The starting design is a nanobody modelled against cgi121, a subunit of the EKC/KEOPS complex of Schizosaccharomyces pombe. Its CDR3 loop supplies most of the interface.

Target sequence: MILPLFPETQVHVFVYENVSNCAAIHEQLISQNPIYDYAFLDAATILYKKQVYSAIIRALEDRRDEQMKTKTIHSEVILSLSPKTEISSAFRQFSMTKKSKNIVVVKIDSKLTEEEEFERLDKLVEGNRVEFSDEELQKLIDFKVLKKNYKLDPSTLENPLASILSSIALRGYS

Starting nanobody: QVQLVESGGGLVQAGGSLRLSCAASGFTFSDYTMAWFRRAPGKEREFVAAITWEGDDTFYTDSVKGRFTISRDHAKNTVSLQMNSLRPEDTAVYYCAAHSYDFGTPTEYDYWGQGTRVTVSA

Here is the predicted structure of the unmutated complex.
Amino acid sequence: MILPLFPETQVHVFVYENVSNCAAIHEQLISQNPIYDYAFLDAATILYKKQVYSAIIRALEDRRDEQMKTKTIHSEVILSLSPKTEISSAFRQFSMTKKSKNIVVVKIDSKLTEEEEFERLDKLVEGNRVEFSDEELQKLIDFKVLKKNYKLDPSTLENPLASILSSIALRGYS
Amino acid sequence: QVQLVESGGGLVQAGGSLRLSCAASGFTFSDYTMAWFRRAPGKEREFVAAITWEGDDTFYTDSVKGRFTISRDHAKNTVSLQMNSLRPEDTAVYYCAAHSYDFGTPTEYDYWGQGTRVTVSA
Repeated sequence: MILPLFPETQVHVFVYENVSNCAAIHEQLISQNPIYDYAFLDAATILYKKQVYSAIIRALEDRRDEQMKTKTIHSEVILSLSPKTEISSAFRQFSMTKKSKNIVVVKIDSKLTEEEEFERLDKLVEGNRVEFSDEELQKLIDFKVLKKNYKLDPSTLENPLASILSSIALRGYS
Repeated sequence: QVQLVESGGGLVQAGGSLRLSCAASGFTFSDYTMAWFRRAPGKEREFVAAITWEGDDTFYTDSVKGRFTISRDHAKNTVSLQMNSLRPEDTAVYYCAAHSYDFGTPTEYDYWGQGTRVTVSA
């Protein structure tokens, strides 16, 4: 997929459920294996497609403007999901861990079609691919985690999407 | 003013043991994953071992599994590498490294020590 503001940047997003090898993937990340150059997110923290796209857009804007706080675009996507500027907190809150069961995987600057990228990724992830859709994400979310991460108020007739997107867009201004 | 200072290197006979230590300062030690890397003569730096900031997960490159043990001491802000059954191919400069965000993407280690030399003679 190509975002209108970034016509030279190909982005792919994949969702996996029932992943059995998050611990093995984590090992490859910590040893700096370049084959694993993706952003691996815990699906328990992601409710909306727009949540992920907003983080991707924010990361790409910060790269364009030379305002990135992390060393790679994939790490910047993880940071950009957070309403706060603390890097370690963002990673602890949104990244896949060895205990994760469902994941969202982002590839930025892909030189491959979606199907070609999927074929590579599917060799790395032992789980079931599902559609990247609000319907599938809703099945995988942990709402307690979402409320905590974005400090959502349950007492209003809420649009949680608007609150989440505002938190991502306004990071650094609170 | 982050500092990682390695010690414990030296010359040892094949089959022997060494214990490397890395003293850390200038950051909250318990928030960092610690790792050891090595560079053999004429080769690129390679991953050896890592220990998570919680201290309950350890990782090793295949060639050192069963021979090397990484550990950390939060009271002393140190990470150690116990190296047993040393082989001549373990000869390298060993580097301590630290990183505060090692989840979700390949780790970019932010801080590095100057290295300590280990020579394993046949």

Numbering runs sequentially along each chain, not by an antibody scheme. Binder T33, A50 and F59 gather around target I30, while CDR3 reaches from target H26 to K71 and F91. All structures and binding effects here are computed; none is measured.

Problem: Is the variant with D56E and T105Y predicted to improve on the starting design?

Solution: No, it is a large step backward. Binder D56, in CDR2, has no steady contact, whereas T105, in CDR3, hydrogen-bonds to the target Y38 backbone and rests against S75. Tyrosine may be too bulky there, but the variant has no reliable pose to confirm this. The start remains the working design.

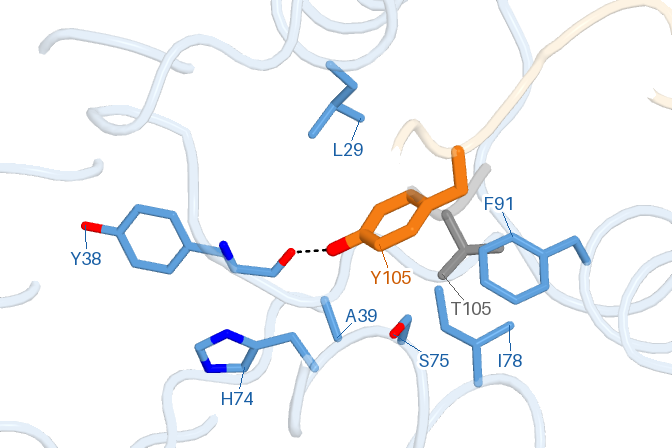
T105Y near target Y38, H74 and S75, with the old binder overlaid on the new pose, the old side chain gray, the new orange and target residues blue. Throughout, dashed lines are the polar contacts of just the one model drawn; the text follows the consensus of the predictions, so the two can differ.

Problem: What do H99A and Y109S, both in CDR3, do to predicted affinity?

Solution: They probably reduce it, and are dropped. Binder H99 has no steady partner, but Y109 hydrogen-bonds to the target I30 backbone and lies against Q32. Serine is plausibly too short for either job, though the new pose is uncertain.

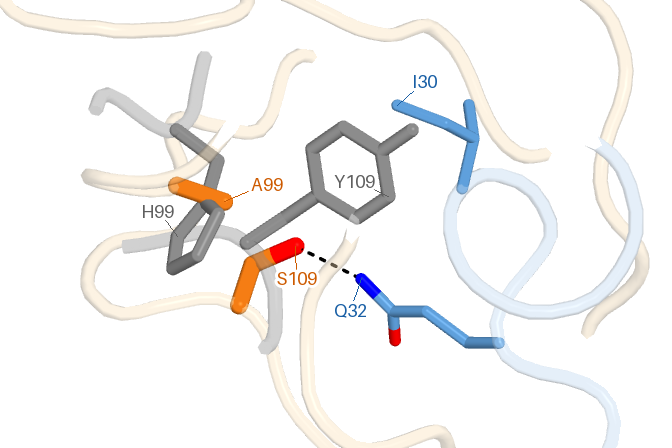
Y109S and H99A, with target I30 and Q32.

Problem: What is the verdict on H99A with F103W?

Solution: The pair is predicted to be highly beneficial, and enters the working design. Binder position 99 still lacks steady contact. F103 touches target H26 and makes a backbone hydrogen bond to S95; W103 loses that bond but spreads across target C22, H26, M96, T97 and K98. The larger ring may fill this site better, although the credit cannot be divided between the substitutions.

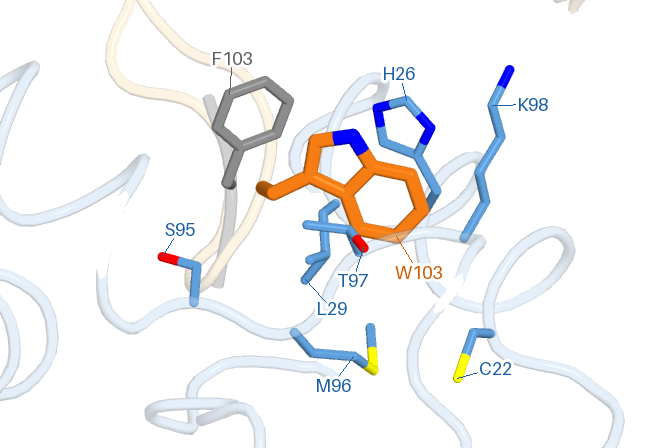
F103W among target C22, H26, M96, T97 and K98.

Problem: Is binding gained or reduced with G104M?

Solution: Predicted binding is sharply reduced, so glycine stays. Binder G104 forms a backbone-to-backbone hydrogen bond with target F40, and the methionine variant cannot be placed with confidence. Such a close approach probably leaves no room for a long side chain.

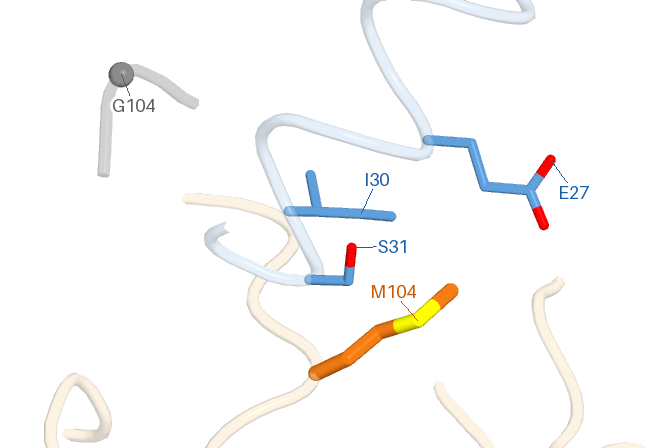
G104M, with the old binder overlaid on the new pose, and target E27, I30 and S31.

Problem: Should T33P with W103F improve, impair or maintain binding?

Solution: It is expected to impair binding severely, and is discarded. In CDR1, T33 sits against target I30, which proline only grazes. Binder F103 keeps tryptophan's partners except target C22. Either loss could matter, and proline may also distort CDR1.

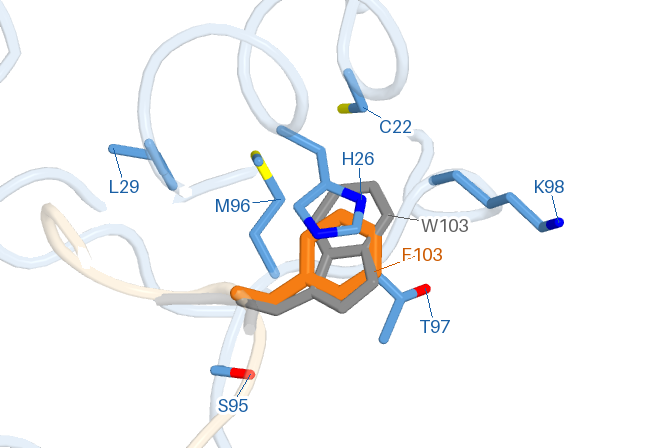
W103F beside target C22, H26 and K98.

Problem: Is S100P with W103F a gain-of-affinity pair?

Solution: No, predicted affinity slips slightly, and the working design stands. Binder S100 brushes target S88, whereas P100 meets I87. Binder F103 again loses target C22, though it adds L29. This milder result suggests that T33P drives much of the preceding loss, unless P100 compensates here.

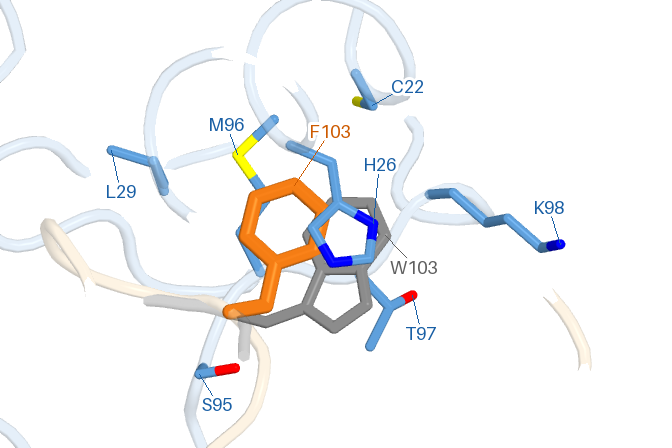
W103F beside target C22, H26 and L29.

Problem: Is the design with Y101W and W103M predicted to be an improvement?

Solution: Yes, a slight one, and it becomes the working design. Either ring at binder 101 lies against target F91, while M103 keeps only target H26 and T97. Elsewhere, binder D31 and S100 gain backbone hydrogen bonds to target R92, which may offset the lost packing.

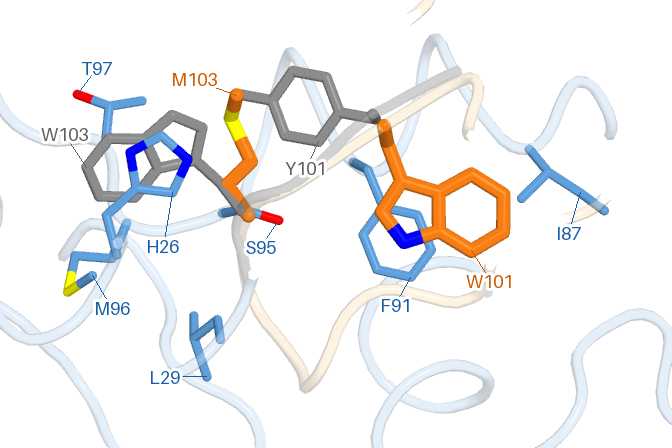
W103M and Y101W, with target H26, F91 and T97.

Problem: What does D31E, in CDR1, do to computed affinity?

Solution: It leaves it about the same, and is not adopted. Both residues bond to target R92 through the backbone, which presumably makes side-chain length unimportant. Binder W101 adds contacts with target S75 and S88, without evident benefit.

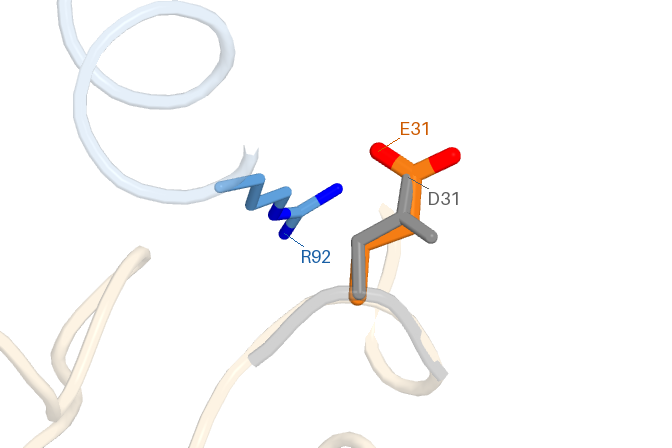
D31E beside target R92.

Problem: What is the verdict on S30E, W101Y and T107V?

Solution: They are predicted to be detrimental, and are set aside. Binder position 30 has no steady contact either way, and Y101 retains target F91. V107 trades a hydrogen bond to the target L29 backbone for nonpolar contact with L29 and I30. Binder D31 and S100 lose their bonds to target R92, and D102 loses one to target H26, which may explain the decline.

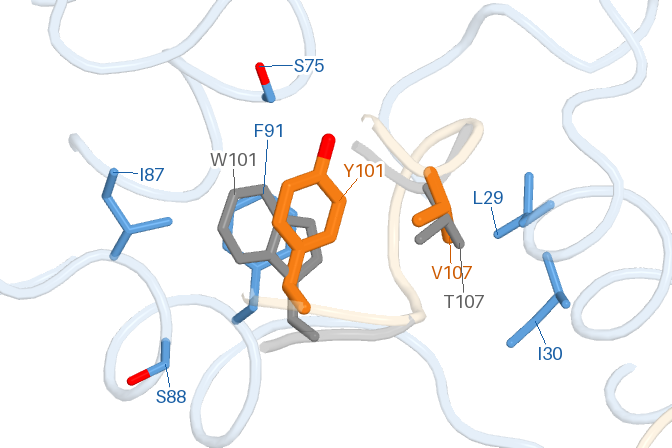
T107V and W101Y, with target L29, I30 and F91.

Problem: Is binding gained or reduced with W53Y, W101Y and T107V?

Solution: Neither; modelled binding is roughly unchanged, so the working design stays. In CDR2, Y53 leans on target R92 as tryptophan does, a typical pairing of ring and arginine. Binder Y101 adds target I87, and V107 repeats its trade. Since W101Y and T107V recur, either S30E hurts the preceding design or W53Y compensates here.

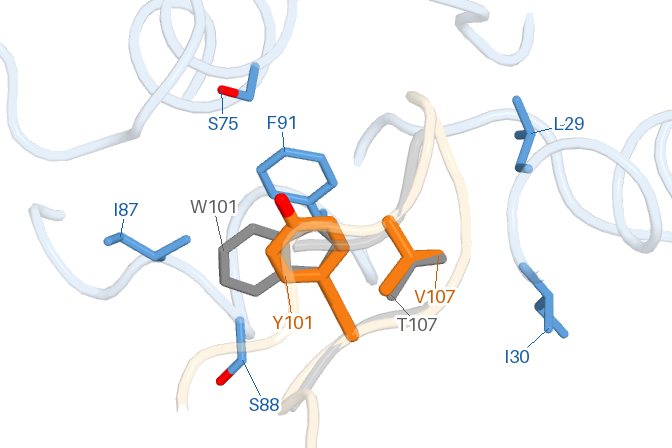
T107V and W101Y, with target L29, I30, I87 and F91.

Problem: Should D31E, W53Y, W101Y and M103W together improve, impair or maintain binding?

Solution: They are expected to improve it slightly, and all join the working design. Binder E31 and Y53 preserve the contacts with target R92. Y101 extends from target F91 to I87 and S88, and W103 recovers target C22, M96 and K98. Broader aromatic packing is a plausible cause, but no substitution is isolated.

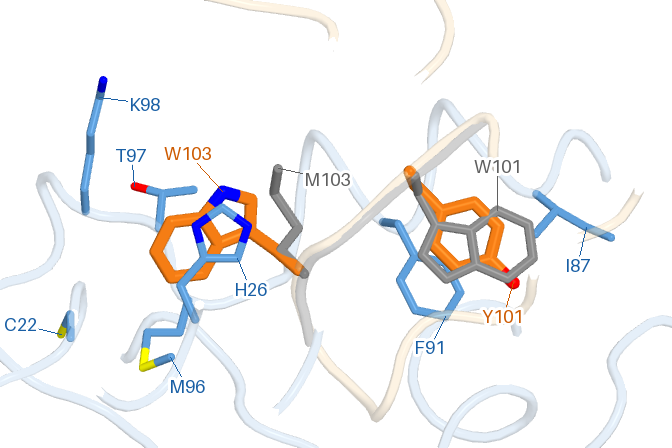
M103W and W101Y, with target C22, H26, I87, F91 and K98.

Problem: Is Y101I a gain-of-affinity substitution?

Solution: No, it lowers predicted affinity, so tyrosine stays. Isoleucine touches the same target residues, I87, S88 and F91, so local contacts do not explain the drop. Binder E31 and Y53 both lose target R92, hinting that a ring at 101 helps seat the other loops.

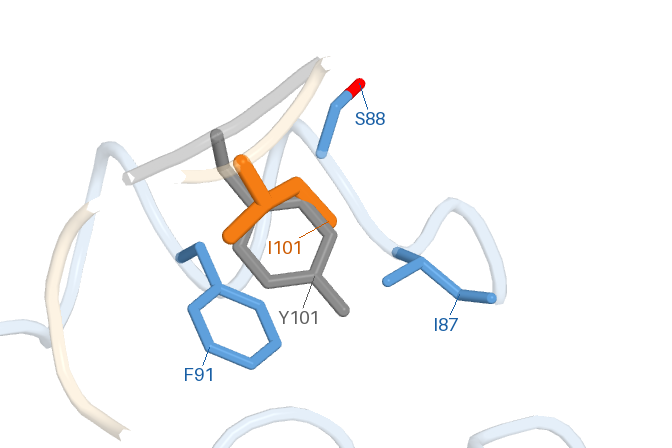
Y101I against target I87, S88 and F91.

Problem: Is Y109L predicted to improve on the working design?

Solution: No, it is a step backward, and is not kept. Leucine retains the contact with target Q32 and the backbone bond to K71, but lacks a hydroxyl and loses the hydrogen bond to target I30. That may be the cost, along with binder E31, Y53 and S100 all releasing target R92.

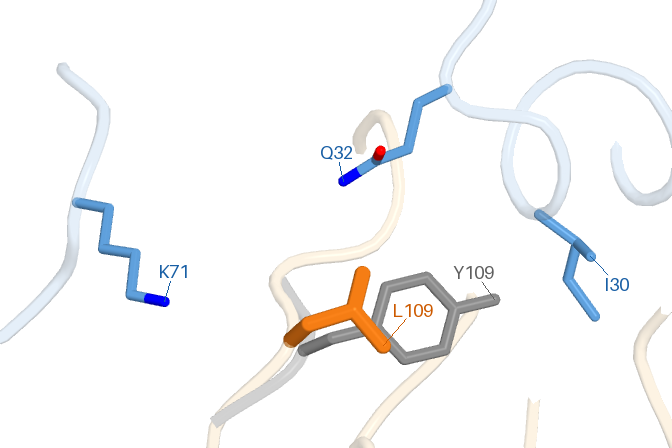
Y109L with target I30, Q32 and K71.

Problem: What does T107V alone do to predicted affinity?

Solution: It leaves it essentially level, and threonine stays. Valine preserves the backbone bonds to target L29 and Q32. Its added packing against target L29 and I30 appears to balance the lost hydroxyl bond.

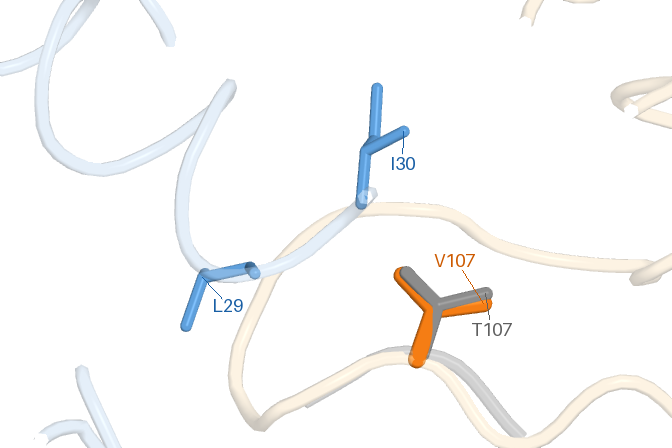
T107V beside target L29 and I30.

The best design overall carries D31E, W53Y, H99A and F103W. It is predicted to bind far better than the start, with a confidently modelled interface.

Final nanobody: QVQLVESGGGLVQAGGSLRLSCAASGFTFSEYTMAWFRRAPGKEREFVAAITYEGDDTFYTDSVKGRFTISRDHAKNTVSLQMNSLRPEDTAVYYCAAASYDWGTPTEYDYWGQGTRVTVSA

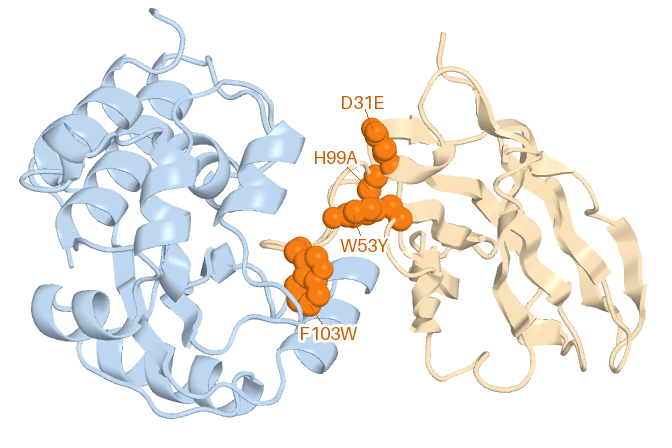
The final complex, with the target pale blue, the binder pale orange and side chains that differ from the start as orange spheres.

Against cgi121, the predictions favor an interface carried by CDR3. They prefer an aromatic ring at binder 101 against target F91, and a large hydrophobic residue at 103 beside target H26, where tryptophan reaches widely. They also favor glycine at 104 and tyrosine at 109, and accept threonine or valine at 107. Alanine at 99 accompanies the largest gain, though its role is unexplained. Outside CDR3, binder T33 helps surround target I30, and tyrosine or tryptophan at 53 meets target R92.

The predictions argue against methionine at binder 104 and aliphatic replacements for the rings at 101 and 109. Less directly, they warn against a bulky residue at 105, proline at 33, and substitutions that loosen the hold on target R92.